Scientist: The target is a bacterial ketosteroid isomerase-like protein: MEWFGGYSMILHSADNLIIHKSTKPGVIILEYEVHGVVHTTNKLYDNRFCSIITIKDRKIIHWRDYMDSLAVVLATS

The starting minibinder is: LKKLKDSPNYIRLAIILKEVIKVIEEEDDDEDADIDEDGRKYYEAVFTRSDGSKMYLYAYYDKDGEFNIEEIN

Co-folded model of the target and the binder:
């Protein structure tokens, strides 16, 4: 998982959560939206995430995010 | 003890971890639950950053039902 760093971004909400189960035991997929503001540009930031998460022995052992990188570029430029 | 409620990513972490906790509790028995020294269930998460470094988090609901995320040193 990659942190979105180097920008003064504050998320204020997340919504539209959809949870998918998969055929691989312990693997779930979460789709959701996040909303915030990039303080360095004063632009609104809205993004869509797909998080692929592996659970084993009651722990998250792997977490991979996919998101719209163009949304980041536009909000931060 | 450092809480992450003021982190710029707290909202995203909270929505994900709350849903993961629901999945764990639907599919597993309390007998395997991790219990801290205060008698609370807790859940661990490991994130690997793009440079290969790892971040370790604890998540739990406190006695008032409030969700908390703490970073492990």
């Amino acid at each position: 998982m990659e942190w979105f760093g180097g920008y003064s971004m504050i998320l204020h909400s997340a919504d539209n959560l959809i949870i998918h189960k998969s055929t691989k035991p312990g693997v779930i997929i979460l789709e959701y939206e996040v909303h915030g503001v990039v303080h360095t540009t004063n632009k609104l930031y809205d993004n869509r995430f797909c998080s692929i998460i592996t659970i084993k022995d009651r722990k998250i052992i792997h977490w991979r995010d996919y998101m719209d990188s163009l949304a980041v570029v536009l909000a931060t430029s | 003890l450092k809480k992450l409620k003021d982190s710029p990513n707290y909202i995203r972490l909270a929505i994900i971890l709350k849903e993961v906790i629901k999945v764990i509790e639907e599919e597993d028995d309390d007998e395997d639950a991790d219990i801290d020294e205060d008698g609370r269930k807790y859940y661990e998460a490991v994130f690997t950053r793009s440079d290969g470094s790892k971040m370790y988090l604890y998540a739990y609901y406190d006695k008032d039902g409030e969700f908390n995320i703490e970073e492990i040193n």

The structures and binding effects we discuss, however plausible, are predictions rather than measurements.

Is D34Y with S50P harmful or helpful to the complex?

Colleague: Harmful, by prediction. Binder loop residue 34 goes from grazing target Arg58 and Lys59 to resting against Arg58, which loses its salt bridge to binder Glu25. Binder position 50 has no lasting contact either way. Neither swap can be blamed alone.

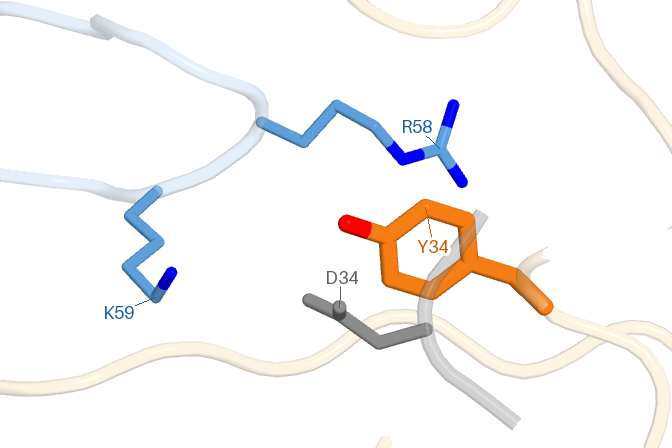
D34Y beside target Arg58 and Lys59, with the old side chain gray, the new one orange and target residues blue. Dashes in these pictures mark polar contacts in a single prediction; the text goes by what most predictions agree on, which may be fewer bonds.

Scientist: Is binding diminished in the D34Q, R49K mutant?

Colleague: Yes, predicted binding is diminished. Binder Gln34 skims target Arg58 and Lys59 as the aspartate does, while strand position 49 loses a faint touch on target Met1 and Trp3. These small changes don't explain the decline.

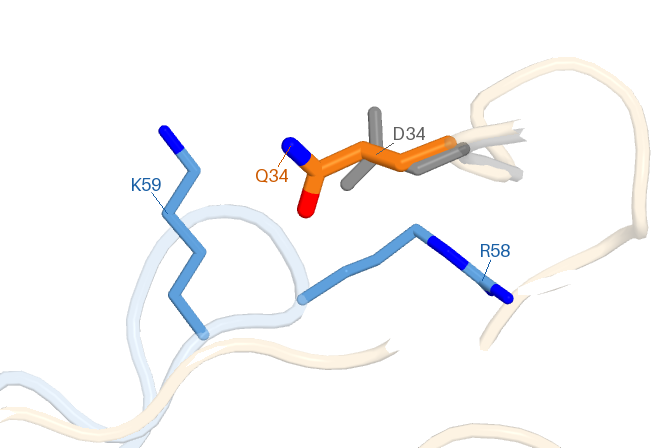
D34Q beside target Arg58 and Lys59.

Scientist: If L17V and D32L were the only differences from the parent, would binding remain the same?

Colleague: No, it is predicted to fall sharply. Leu17 on the binder's helix lies against target Trp63, and valine loses that contact, probably because it is too short. Binder loop position 32 only brushes target Arg58 before and after, though its swap may also contribute.

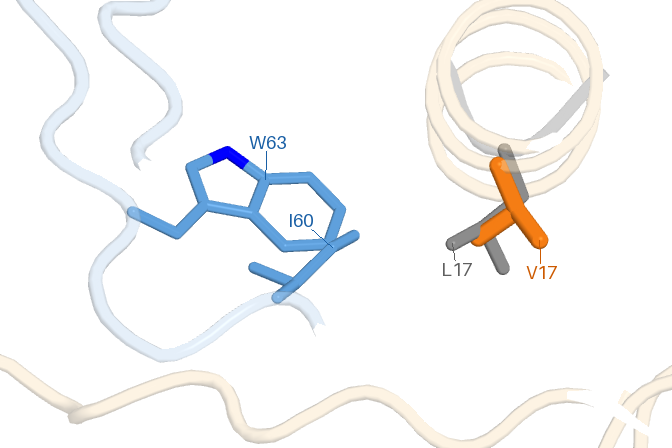
L17V near target Ile60 and Trp63.

Scientist: Is I15L with K41Q an improvement or a regression?

Colleague: A regression in modelled binding. Binder helix position 15 keeps target Leu17 but trades Ala14 for Tyr32, and binder Asn9 loses target Trp3. Binder Gln41 removes a positive loop charge near target Arg58, which should ease repulsion, but any benefit seems outweighed.

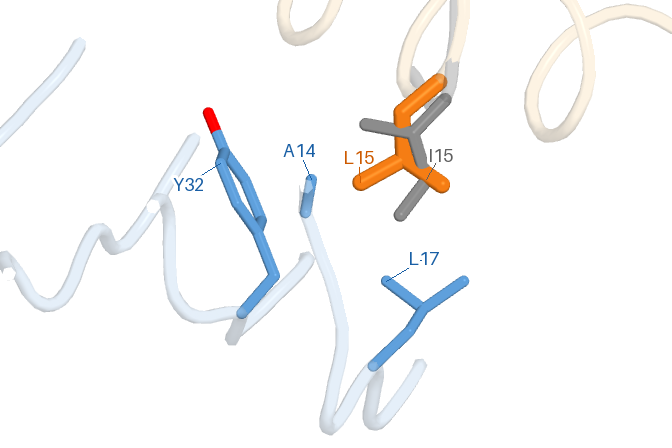
I15L among target Ala14, Leu17 and Tyr32.

Scientist: Where does E25L with K41R land relative to the parent?

Colleague: Far below it in predicted binding. Leucine cannot make the salt bridge from binder helix position 25 to target Arg58, and binder Arg41 keeps a like charge nearby. New salt bridges form elsewhere, but binder Ile16, Val20 and Ile24 lose target Tyr32, Ile53 and Ile55, respectively. That looser hydrophobic fit may be the larger cost.

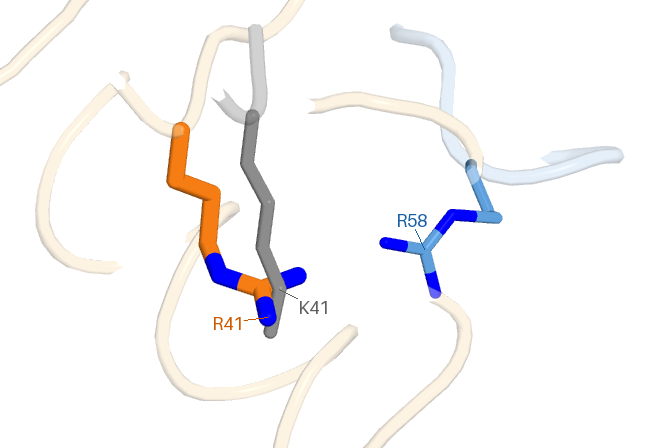
K41R near target Arg58.

Scientist: Would you keep V20M with E44Q or drop it?

Colleague: Drop it; computed binding suffers. Val20 on the binder's helix nestles among target Ile53, Ile55 and Ile60, and the longer methionine exchanges Ile53 for Lys59, suggesting a poorer fit. On the binder's strand, neutral Gln44 keeps the backbone hydrogen bond to target Ile60 but loses the salt bridge to Lys59.

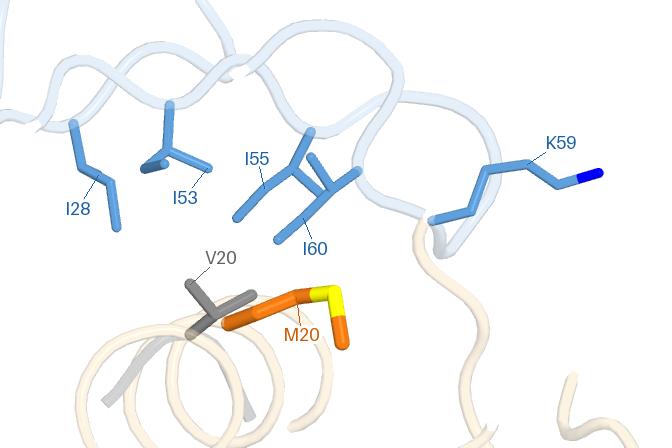
V20M among target Ile28, Ile53, Ile55, Lys59 and Ile60.

Scientist: Does R12K with A33E help or harm the complex?

Colleague: It is predicted to harm it. On the binder's helix, Lys12 retains arginine's salt bridge to target Asp65 but gives up the hydrogen bond to Tyr32 and the contact with Val34. Binder loop position 33 loses its slight touch on target Arg58. Either swap could be responsible.

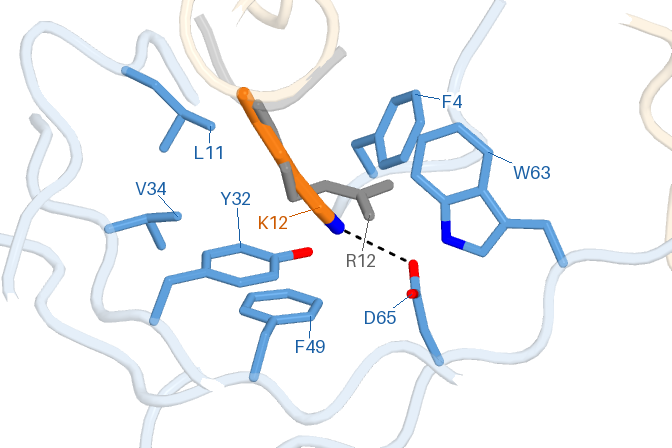
R12K near target Tyr32, Val34, Phe49 and Asp65.

Scientist: Does binding weaken with V23W and T48W?

Colleague: Yes, in the prediction. Binder helix position 23 keeps target Ile55 and adds Gly26 and Ile28, but binder Val20 loses target Ile53, so the bulky ring may displace its neighbors. Binder strand position 48 goes from no stable contact to grazing target Ile61.

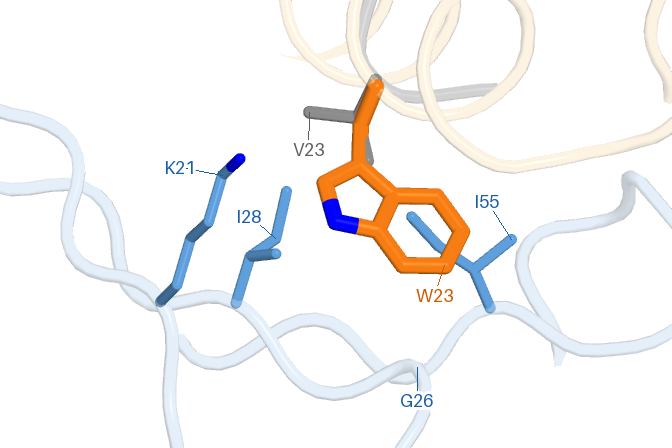
V23W beside target Lys21, Gly26, Ile28 and Ile55.

Scientist: With only V20F and A45M changed, would binding stay the same?

Colleague: No, it is expected to decrease. Binder Phe20 loses target Ile53 and reaches Arg58 and Lys59; like methionine, it may be too large here. On the binder's strand, Met45 loses alanine's contact with target Ile60, and Val46 loses its backbone hydrogen bond to that residue.

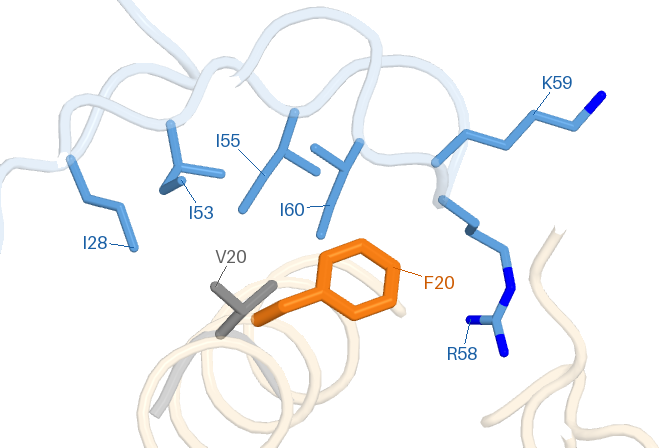
V20F among target Ile53, Ile55, Arg58, Lys59 and Ile60.

Scientist: For binding, is D28Y with D32E a regression or an improvement?

Colleague: A predicted improvement, so this mutant replaces the starting design as the parent. Binder loop position 28 gives up its salt bridge to target Arg58, but the tyrosine lies against Asp57 and Arg58 and hydrogen-bonds to the Asp57 backbone. A broad ring with a polar tip plausibly suits that target loop. Binder position 32 still only skims it, though the swaps' effects aren't separated.

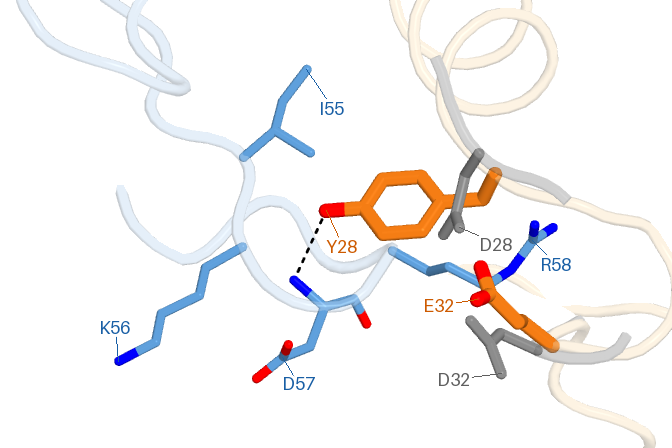
D28Y and D32E beside target Ile55, Lys56, Asp57 and Arg58.

Scientist: Where does N9E with R12K land against this parent?

Colleague: Above it in computed binding, and both swaps carry forward. Binder helix position 9 goes from glancing contacts to resting on target Leu11. Binder Lys12 also reaches target Leu11 and keeps Tyr32, Val34 and the Asp65 salt bridge, while losing Phe49 and the Tyr32 hydrogen bond. Since R12K fares worse alongside A33E, the accompanying swap or the parent seems to matter.

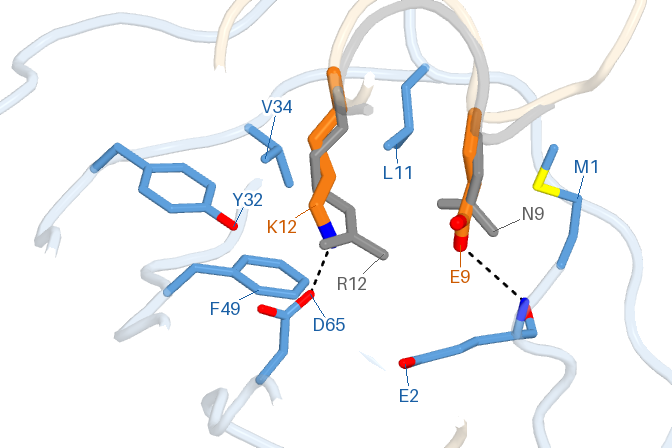
R12K and N9E near target Leu11, Tyr32, Val34, Phe49 and Asp65.

Scientist: Would you keep or drop E9R with I16L?

Colleague: Drop it; predicted binding declines. Binder position 9 still meets target Leu11 despite the charge reversal. Binder Leu16 loses target Leu30, and its helix neighbors Leu13 and Leu17 lose target Trp63. Leucine's different branching may unsettle this face of the helix.

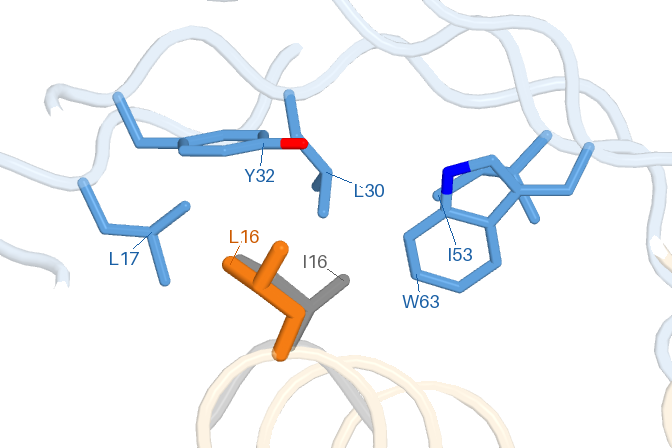
I16L among target Leu17, Leu30, Tyr32, Ile53 and Trp63.

Scientist: Is E32A with F47G helpful or harmful?

Colleague: Harmful, as modelled. Phe47 on the binder's strand covers target Trp63 and Asp65, whereas glycine hardly reaches Trp63. Glycine may also make the strand floppier. Binder position 32 stays at the fringe of target Arg58.

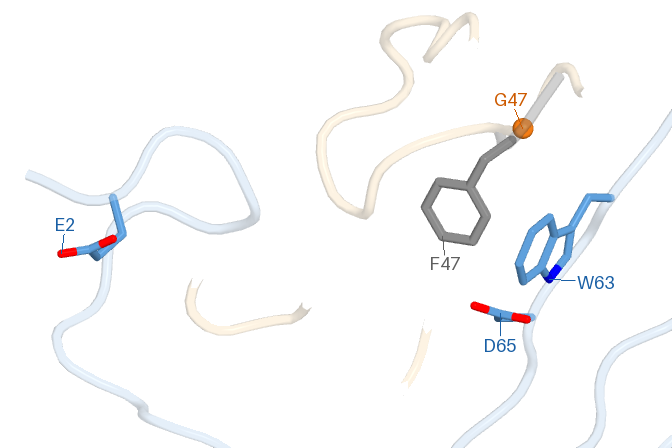
F47G near target Glu2, Trp63 and Asp65.

Scientist: Is binding reduced in the K12N, D34M mutant?

Colleague: Yes, predicted binding is reduced. Binder Asn12 loses target Tyr32 and the Asp65 salt bridge and only grazes Leu11 and Val34, suggesting that length and charge matter here. Binder Met34 touches target Lys59 but cannot keep this parent's salt bridge to it, although binder Glu44 picks one up.

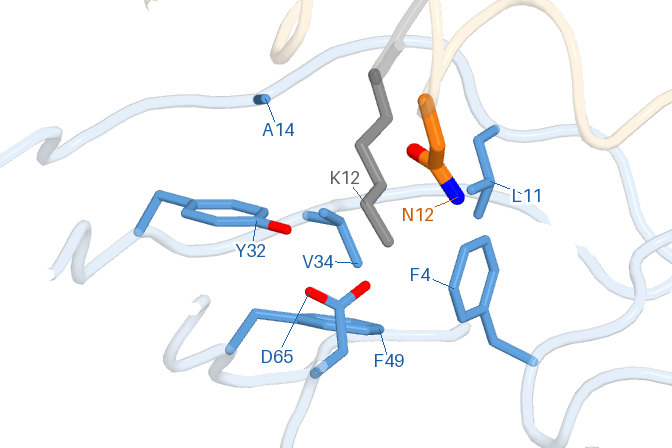
K12N near target Leu11, Tyr32, Val34 and Asp65.

Scientist: If only E32F and E44D differed from the parent, would binding hold steady?

Colleague: No, it is predicted to drop steeply. Binder Asp44 loses close contact with target Lys59 and the backbone hydrogen bond to Ile60, which may loosen the strand pairing. Binder Phe32 now settles against target Arg58, but binder Leu17 and Val20 lose target Trp63 and Ile53, and binder Glu25 loses its salt bridge.

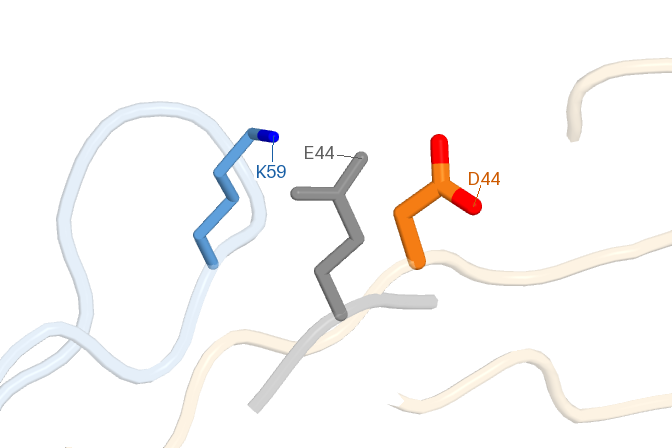
E44D beside target Lys59.

Scientist: Is I16V with F47K an improvement or a regression over the parent?

Colleague: An improvement in predicted binding, making it the new parent. The smaller binder Val16 keeps target Leu30, Tyr32 and Trp63. Binder Lys47 stays against target Trp63 and forms a salt bridge with Asp65, as binder Lys12 loses its own. Lysine plausibly offers a hydrocarbon stem to the ring and a charge to the acid, but the credit belongs to the pair.

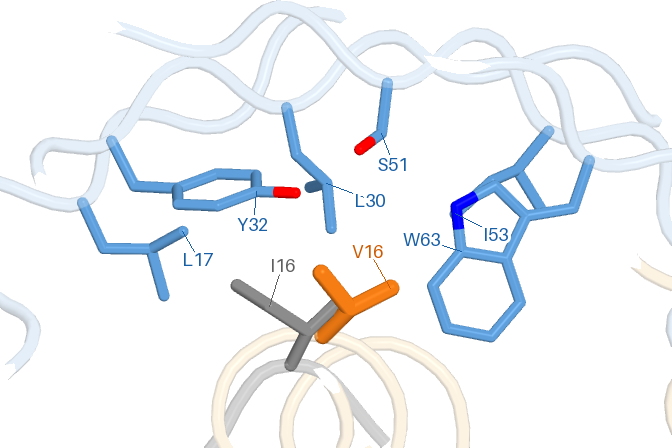
I16V among target Leu30, Tyr32, Ile53 and Trp63.

Scientist: Where does I11P with E25N land?

Colleague: On par in modelled binding, so the parent stays. Binder helix position 11 keeps target His12 and Ser13 and trades Ala14 for Leu11. Binder Asn25 loses the salt bridge to target Arg58. A backbone hydrogen bond from binder Pro8 to target Leu11 and the restored salt bridge at binder Lys12 may compensate.

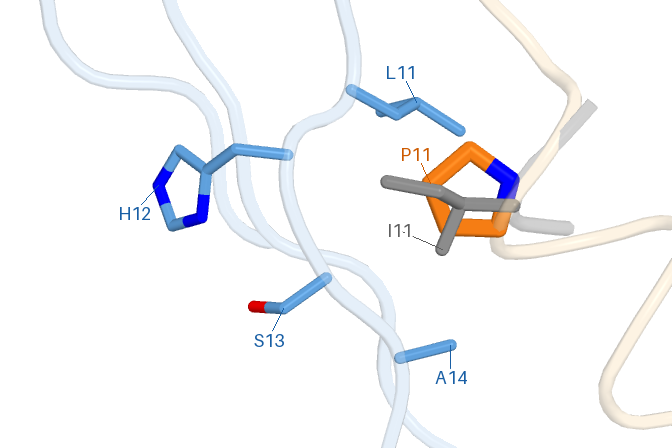
I11P beside target Leu11, His12, Ser13 and Ala14.

Scientist: Would you keep I11P with V23I or drop it?

Colleague: Either way; predicted binding hardly shifts, and the parent stays. Binder Pro11 makes the same trade, again with the gains at Pro8 and Lys12. Binder Ile23 only brushes target Ile19, Ile28 and Ile55, whereas valine sits firmly on Ile55. Gains and losses may cancel.

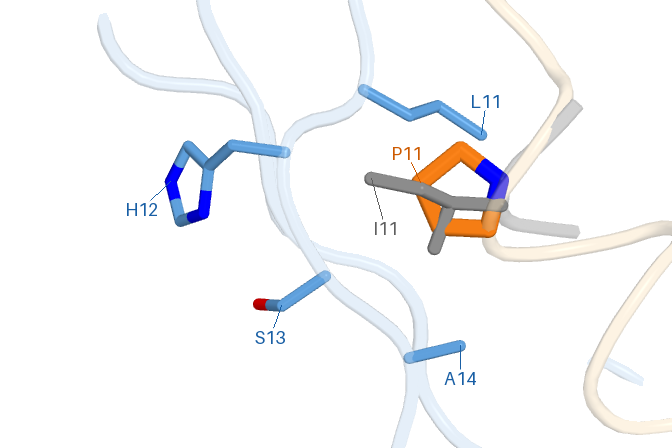
I11P near target Leu11, His12, Ser13 and Ala14.

Scientist: Which design is best overall?

Colleague: The one carrying N9E, R12K, I16V, D28Y, D32E and F47K, predicted to bind far better than the start: LKKLKDSPEYIKLAIVLKEVIKVIEEEYDDEEADIDEDGRKYYEAVKTRSDGSKMYLYAYYDKDGEFNIEEIN

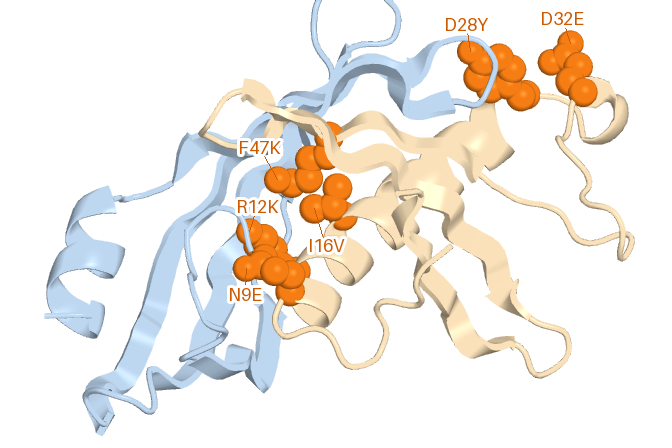
The final complex, with the target pale blue, the binder pale orange and side chains that differ from the start as orange spheres.

Scientist: What does this target want from a binder?

Colleague: The swaps come in pairs, so each preference is an inference. The predictions favor a hydrophobic helix face, with compact, beta-branched residues at binder positions 16 and 20 against target Leu30, Tyr32, Ile53, Ile55 and Ile60, and binder Leu17 reaching target Trp63. Alongside, they favor a strand whose Glu44, Val46 and Thr48 pair with the target backbone at Ile60 and Trp63.

Around that core, they favor long, positive side chains at binder positions 12 and 47 near target Asp65, glutamate at binder position 9, and binder Tyr28 against target Asp57 and Arg58. They disfavor bulky residues at binder positions 20, 23 and 45, leucine at 16, and short side chains at 12, 17, 44 and 47.